User: The target is RelE, an addiction module toxin from Micrococcales, and the binder is a nanobody. What is the site like?

Target sequence: MKPLDFSPLADEKWAYIVEHDRKLAEAIDPVFDRIESGALPGQMFDNHARFTTVRVHGRDEICAVVWEVKDDHLYVVYVGRSPVS

Starting nanobody: QVQLVESGGGSVQAGGSLRLSCAASGYTSSDYTVGWFRQAPGKEREGVAALLILLSSTYYADSVKGRFTVSLDNAKNTVYLQMNSLKPEDTALYYCAAVEAVVINQLNPNLYDYWGQGTQVTVSA

In silico complex, binder last:
């Protein structure tokens, strides 16, 4: 099991969400746990990146968590809005 | 406020090349996605190519793979579309577009917030 770490950008975006949007933070936080535990493998986004989408029940806005699989850790590179059609 | 200005369009014979430029200003972070789109008369706007700046990842429509290349010049804050082996079917008004997000379906024009005015590309047989 590889530890989960955050890029500076992802860390800033996550901190903002935690401070300003409690419901979104509550929807995203379990996603980090599932990624770290291996319960959520994600979809291939690129040759080396994976993603999953998150929505707060009752809202139209879609958010994404994007992460990379490194040799010794999982690396979250993006947390934030990700519009889908 | 993000602003986009396209240039480099023109007329060329089939088999020729053109390079389009999209000069951008007003970005506030590195999580932009930039896309190139085109619209021929009487047709819907379609995705051509995209660049996810955060990951330096590129995406192309099947109809242009191997012929078109998208790239970034960080110093000039400019995204290019190099178009080689042009065909009459490539004739269209070409737009660059941007969104301050990671976009999952990169070639869907509905996902982009900011748009340039467009530059015409005409490919004669």
């Amino acid at each position: 099991m590889k530890p989960l770490d955050f890029s500076p950008l992802a860390d800033e975006k996550w901190a903002y969400i935690v401070e300003h949007d409690r419901k979104l933070a509550e929807a995203i936080d379990p996603v980090f746990d599932r990624i770290e535990s291996g319960a959520l493998p994600g979809q291939m986004f690129d040759n080396h990146a994976r993603f999953t989408t998150v929505r707060v029940h009752g809202r139209d806005e879609i958010c994404a968590v994007v992460w990379e699989v490194k040799d010794d850790h999982l690396y979250v590179v993006y947390v934030g809005r990700s519009p889908v059609s | 406020q993000v602003q986009l200005v396209e240039s480099g369009g023109g007329s060329v014979q089939a088999g020729g090349s053109l390079r389009l430029s999209c000069a951008a200003s007003g970005y506030t972070s590195s999580d932009y996605t930039v896309g190139w789109f085109r619209q021929a008369p009487g047709k819907e706007r379609e995705g051509v190519a995209a660049l996810l700046i955060l990951l330096s990842s590129t995406y192309y429509a099947d109809s242009v793979k191997g012929r078109f290349t998208v790239s970034l010049d960080n110093a000039k804050n400019t995204v290019y579309l190099q178009m080689n082996s042009l065909k009459p079917e490539d004739t269209a008004l070409y737009y660059c577009a941007a969104v301050e997000a990671v976009v999952i379906n990169q070639l869907n024009p509905n996902l982009y917030d900011y748009w340039g005015q467009g530059t015409q590309v005409t490919v004669s047989a």

Reply: The site centres on target strands bearing F45, A49, F51, V66, Y78 and R81. Around them lie helix residues L9 and K13, a loop with D46 and N47, and the tail from P83 to S85. Numbering is sequential along each chain and follows no antibody scheme. All structures and changes in binding here are computed rather than measured.

User: What does L111T do to the nanobody?

Reply: L111, in CDR3, rests against target P83, V84 and S85. With threonine there, computed binding goes up sharply, and this design becomes the template for further edits. T111 keeps target P83 and V84, while over in CDR2, L55 gains contact with target A49 and V66 and a backbone hydrogen bond to N47. A smaller residue beside the tail may let the whole binder settle differently.

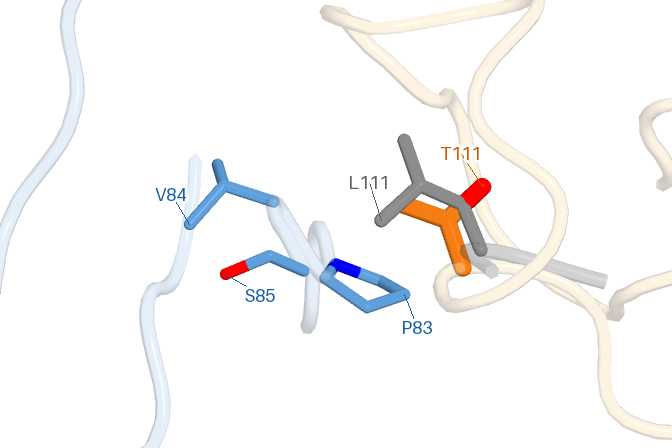
L111T beside target P83, V84 and S85, with the old side chain gray, the new one orange and target residues blue. Dashes in these pictures mark polar contacts in a single prediction; the description keeps to bonds found in a majority of the models.

User: What about A101L/N105A, both in CDR3?

Reply: A101 touches target R81, and N105 hydrogen-bonds to the backbone of target V84. The design comes out far behind in the prediction. L101 shifts to target Y78 and S82, A105 cannot make the side-chain hydrogen bond, and CDR2 loses contact with target L9 and V66. Bulk at 101 may displace the binder, though either edit could be responsible.

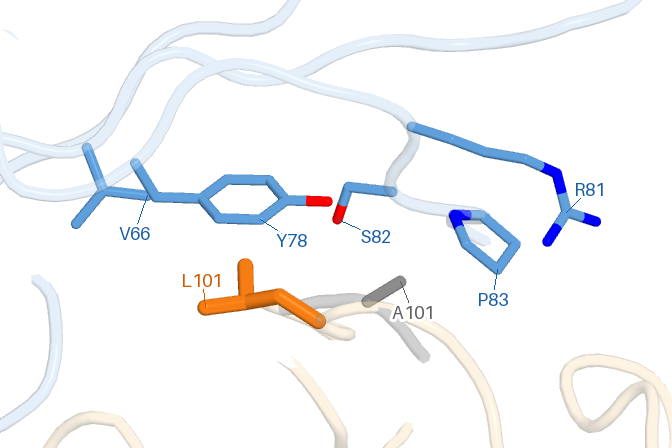
A101L among target V66, Y78, R81, S82 and P83.

User: And N105D/T111L?

Reply: N105 bonds to the target's V84 backbone, and T111 lies against target P83 and V84. Computed binding goes down. D105 finds no lasting partner, and binder L55 loses target A49 and its bond to N47. Restoring leucine probably undoes the earlier gain, and aspartate lacks asparagine's hydrogen-bond donor.

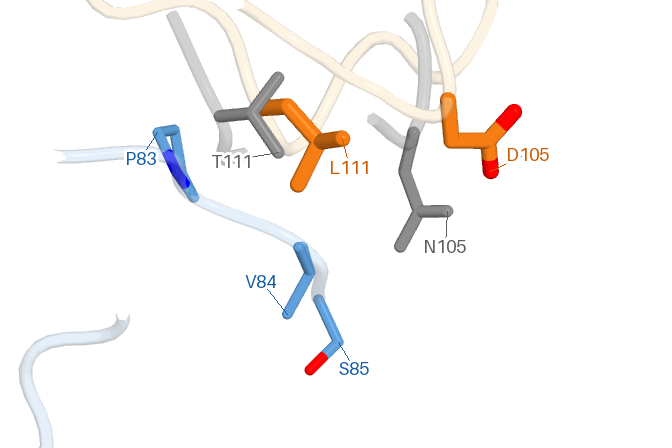
N105D/T111L beside target P83, V84 and S85.

User: How does L54F/I104Q fare?

Reply: L54 in CDR2 meets target L9, V77 and Y78, while I104 in CDR3 meets target F45 and F51. The pair is far inferior by the score. F54 adds target V66, but binder L55 loses it, and neither Q104 nor binder V102 holds target F45. A new salt bridge from binder E100 to target R81 apparently cannot offset the disturbed hydrophobic packing.

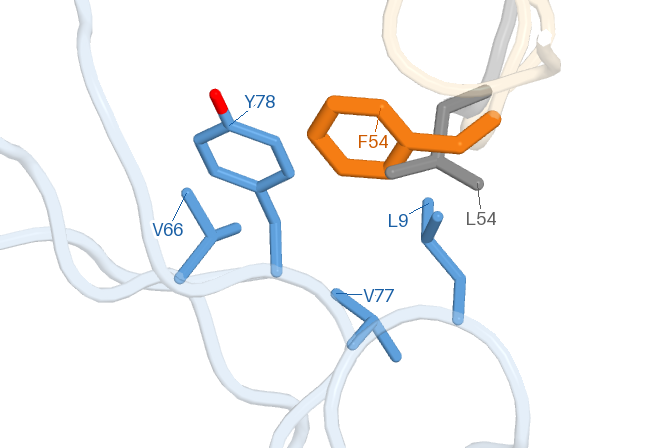
L54F among target L9, V66, V77 and Y78.

User: What happens with Y59R/V99I?

Reply: Y59 in CDR2 leans on target D46, and V99 in CDR3 only grazes target R81 and P83. This design comes out behind in the prediction. I99 reaches target P83, but R59 makes no stable contact, despite a charge that could complement target D46. Losing the tyrosine's packing may be the cost.

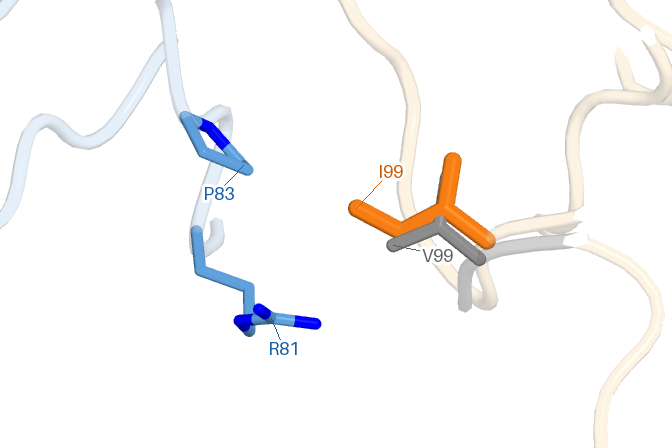
V99I beside target R81 and P83.

User: What about L55E/N110L?

Reply: L55 sits against target F45, A49 and V66, with its backbone bonded to N47, and N110 in CDR3 touches target S85. Computed binding goes down steeply. The binder cannot be placed reliably, so its new contacts are unknown. Putting a charge into a hydrophobic patch is a plausible cause, although N110L may contribute.

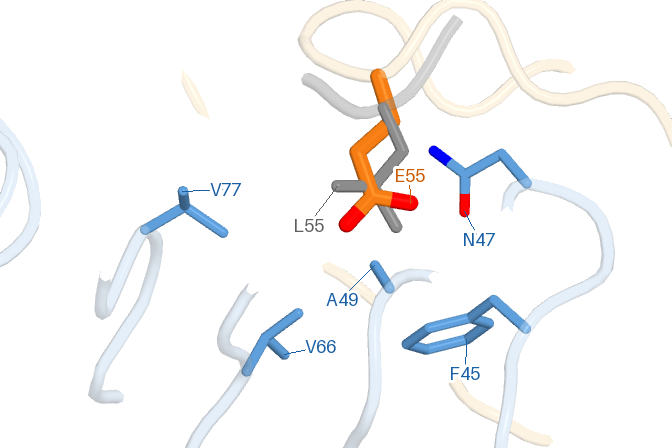
L55E laid onto the earlier design's pose, near target F45, N47, A49, V66 and V77.

User: And L52I/N105Y?

Reply: L52 in CDR2 contacts target F45, and N105 has its hydrogen bond to target V84. The design is superior by the score and becomes the template, retaining L111T. I52 still meets target F45, and Y105 now lies against target V84, though binder S57 loses a hydrogen bond to target N47. Aromatic packing may more than replace the polar bond at 105, but the edits are not tested separately.

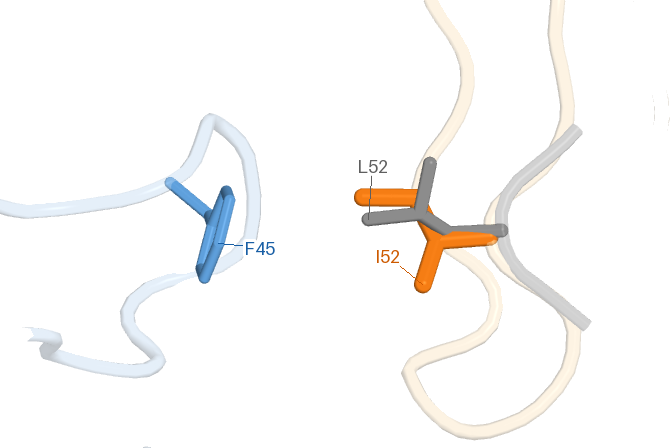
L52I beside target F45.

User: What does I104G/Q106P do in CDR3?

Reply: In this template, I104 contacts target F51, and Q106 just brushes target F45. The design falls far behind in the prediction. G104 hardly reaches the target, and P106 has no consistent contact. Glycine removes a hydrophobic side chain from an aromatic surface, and proline may also distort the loop.

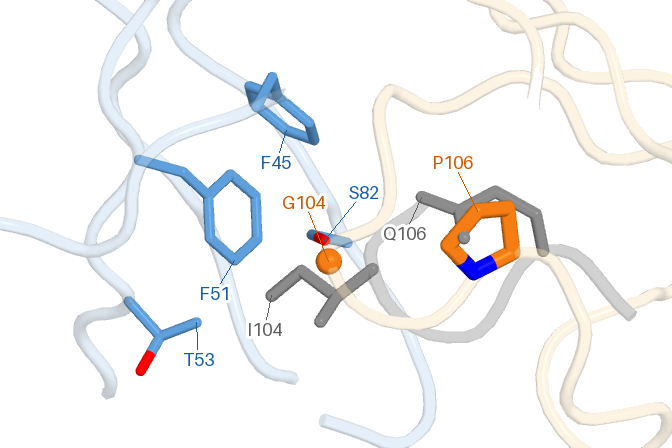
I104G/Q106P near target F45, F51, T53 and S82.

User: How about I104G/Y105G?

Reply: I104 covers target F51, and Y105 covers target V84. Computed binding goes down a long way, and no dependable pose emerges. Adjacent glycines probably both strip away packing and make CDR3 more flexible, which would make it costlier to hold in a binding shape.

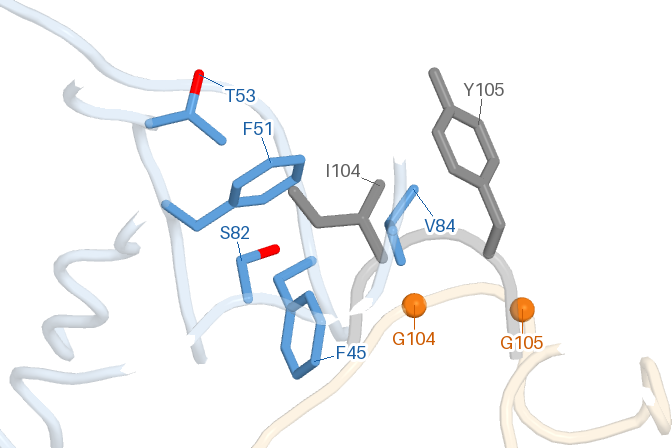
I104G/Y105G near target F45, F51, T53, S82 and V84.

User: And A101F/Y105G?

Reply: A101 lies against target R81, and Y105 against target V84. This design is far inferior by the score. F101 reaches target F45, V66 and Y78, but binder L55 loses target V66, binder V102 loses target F45, and G105 holds nothing steadily. The ring seems to take over surface that other binder residues already cover, so its new contacts need not be a net gain.

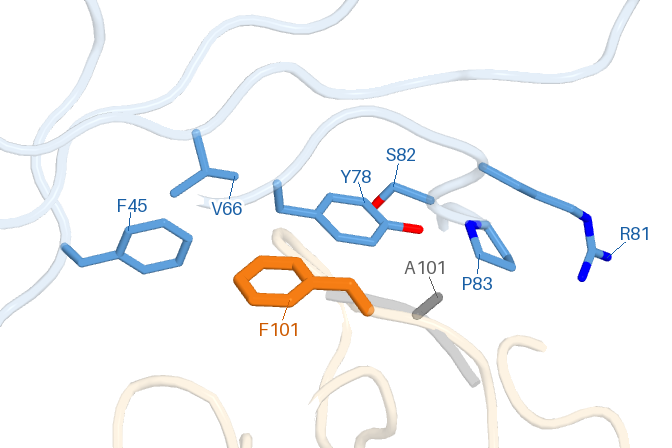
A101F among target F45, V66, Y78, R81, S82 and P83.

User: What comes of I52Y/S57R in CDR2?

Reply: I52 touches target F45, and S57 touches target N47. The pair comes out far behind in the prediction. Both replacements are much larger, so crowding is possible, but the pose is too uncertain for contacts to explain the result.

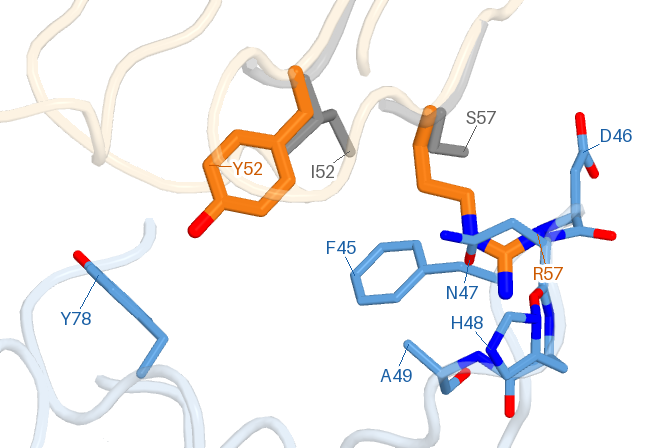
I52Y/S57R laid onto the earlier design's pose, near target F45, D46, N47 and Y78.

User: What about L55Y/Y59R?

Reply: L55 occupies the patch formed by target F45, A49 and V66, while Y59 rests on target D46 and hydrogen-bonds to its backbone. Computed binding goes down heavily, with no trustworthy placement. Tyrosine may be too large or polar for the patch, and Y59R has already appeared in another design that fell behind.

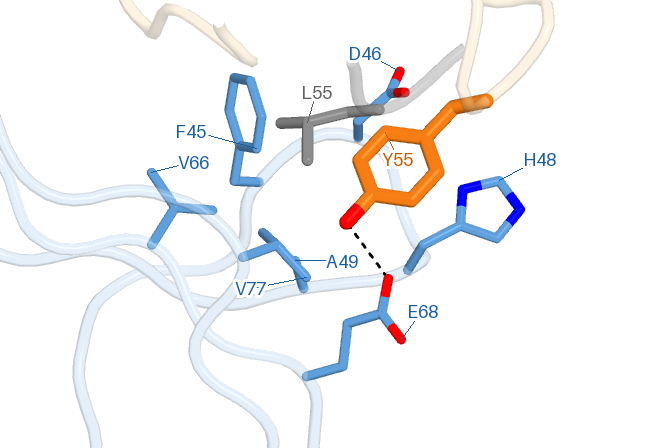
L55Y near target F45, A49, V66, E68 and V77.

User: How does L55M/S57T do?

Reply: L55 has that same patch and its backbone bond to target N47, which S57 also touches. By the score, the design is far inferior. M55 keeps target F45 and V66 but loses A49 and the N47 bond, while T57 hydrogen-bonds to target D46. Leucine's branched shape may matter as well as its hydrophobicity, though this pair cannot separate the edits.

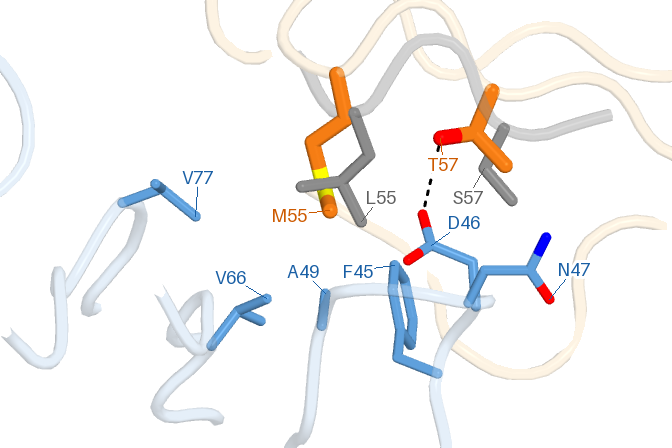
L55M/S57T among target F45, D46, N47, A49 and V66.

User: And L54M/I104T?

Reply: L54 contacts target L9 and Y78, and I104 contacts target F51. The design ends up far behind in the prediction, without a reliable pose. Methionine is more flexible than leucine, and threonine is smaller and more polar than isoleucine, so either could loosen the hydrophobic fit.

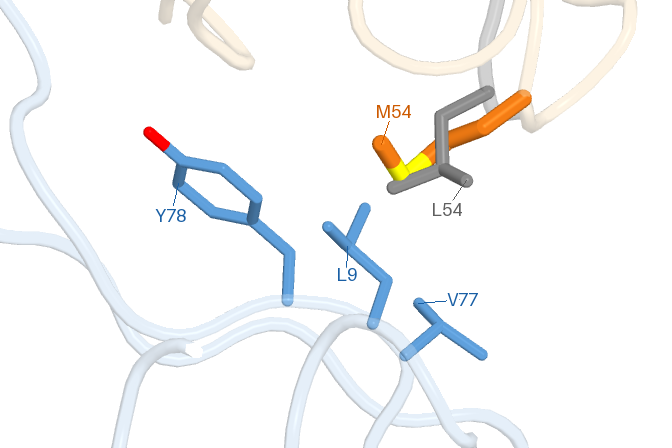
L54M beside target L9, V77 and Y78.

User: What does L54F/L55F do?

Reply: L54 lies on target L9 and Y78, and L55 on target F45, A49 and V66. Computed binding goes down sharply, and the binder's position is unresolved. Neighbouring rings preserve the hydrophobic character but may not fit where the leucines do.

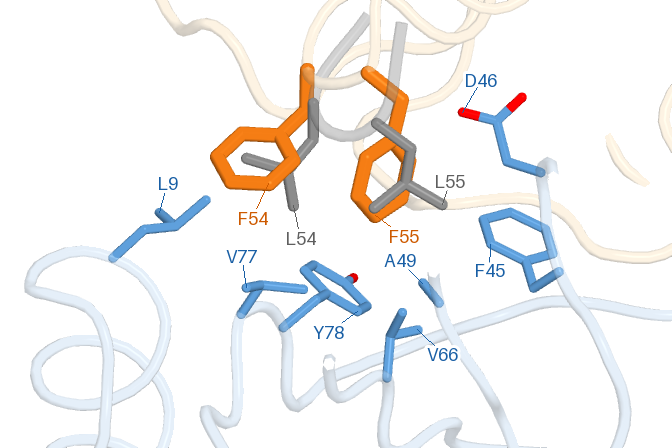
L54F/L55F among target L9, F45, A49, V66, V77 and Y78.

User: What about S57T/D113E?

Reply: S57 touches target N47, and D113 in CDR3 forms a salt bridge with target R81. The design comes out ahead in the prediction, and both edits join the template. T57 and E113 keep the same partners, so the contacts do not explain the gain, although glutamate's longer reach might ease the salt bridge. Since S57T is tolerated here, L55M looks the likelier cause of the drop with L55M/S57T.

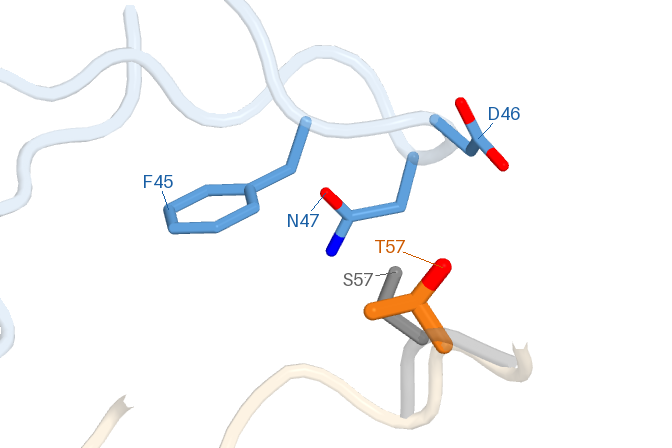
S57T beside target F45, D46 and N47.

User: Which design is best overall?

Reply: It is L52I/S57T/N105Y/L111T/D113E, which is far superior to the start by the score and has a confidently predicted interface.

Final sequence: QVQLVESGGGSVQAGGSLRLSCAASGYTSSDYTVGWFRQAPGKEREGVAALIILLSTTYYADSVKGRFTVSLDNAKNTVYLQMNSLKPEDTALYYCAAVEAVVIYQLNPNTYEYWGQGTQVTVSA

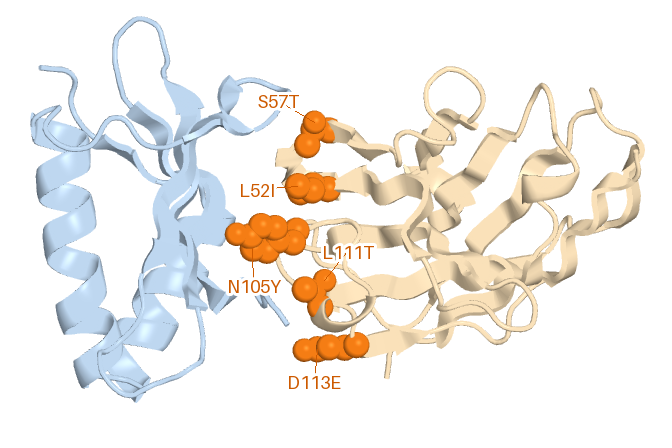
The whole final complex, with the target pale blue, the binder pale orange and side chains that differ from the start as orange spheres.

User: What does this target want from a binder?

Reply: The predictions favor branched aliphatic side chains across its hydrophobic face: I52 on target F45, L54 on target L9 and Y78, L55 on target F45, A49 and V66, V102 on target F45 and Y78, and I104 on target F51. Backbone hydrogen bonds join L55 to target N47 and V102 to target S82.

Along the target's tail, they favor threonine over leucine at binder position 111, the only edit tested alone, and accept Y105 against target V84. At the rim, the best design places T57 and Y59 against target N47 and D46, and uses acids to meet positive charges: D31 and E100 for target K13, and E113 for target R81.

The predictions argue against bulk at binder position 101, glycine or polar residues at 104, glycine at 105, arginine at 59, and the tested replacements for L54 and L55, even hydrophobic ones. These warnings all come from paired edits, but together they suggest that preserving the fit of the hydrophobic core matters more than adding contacts.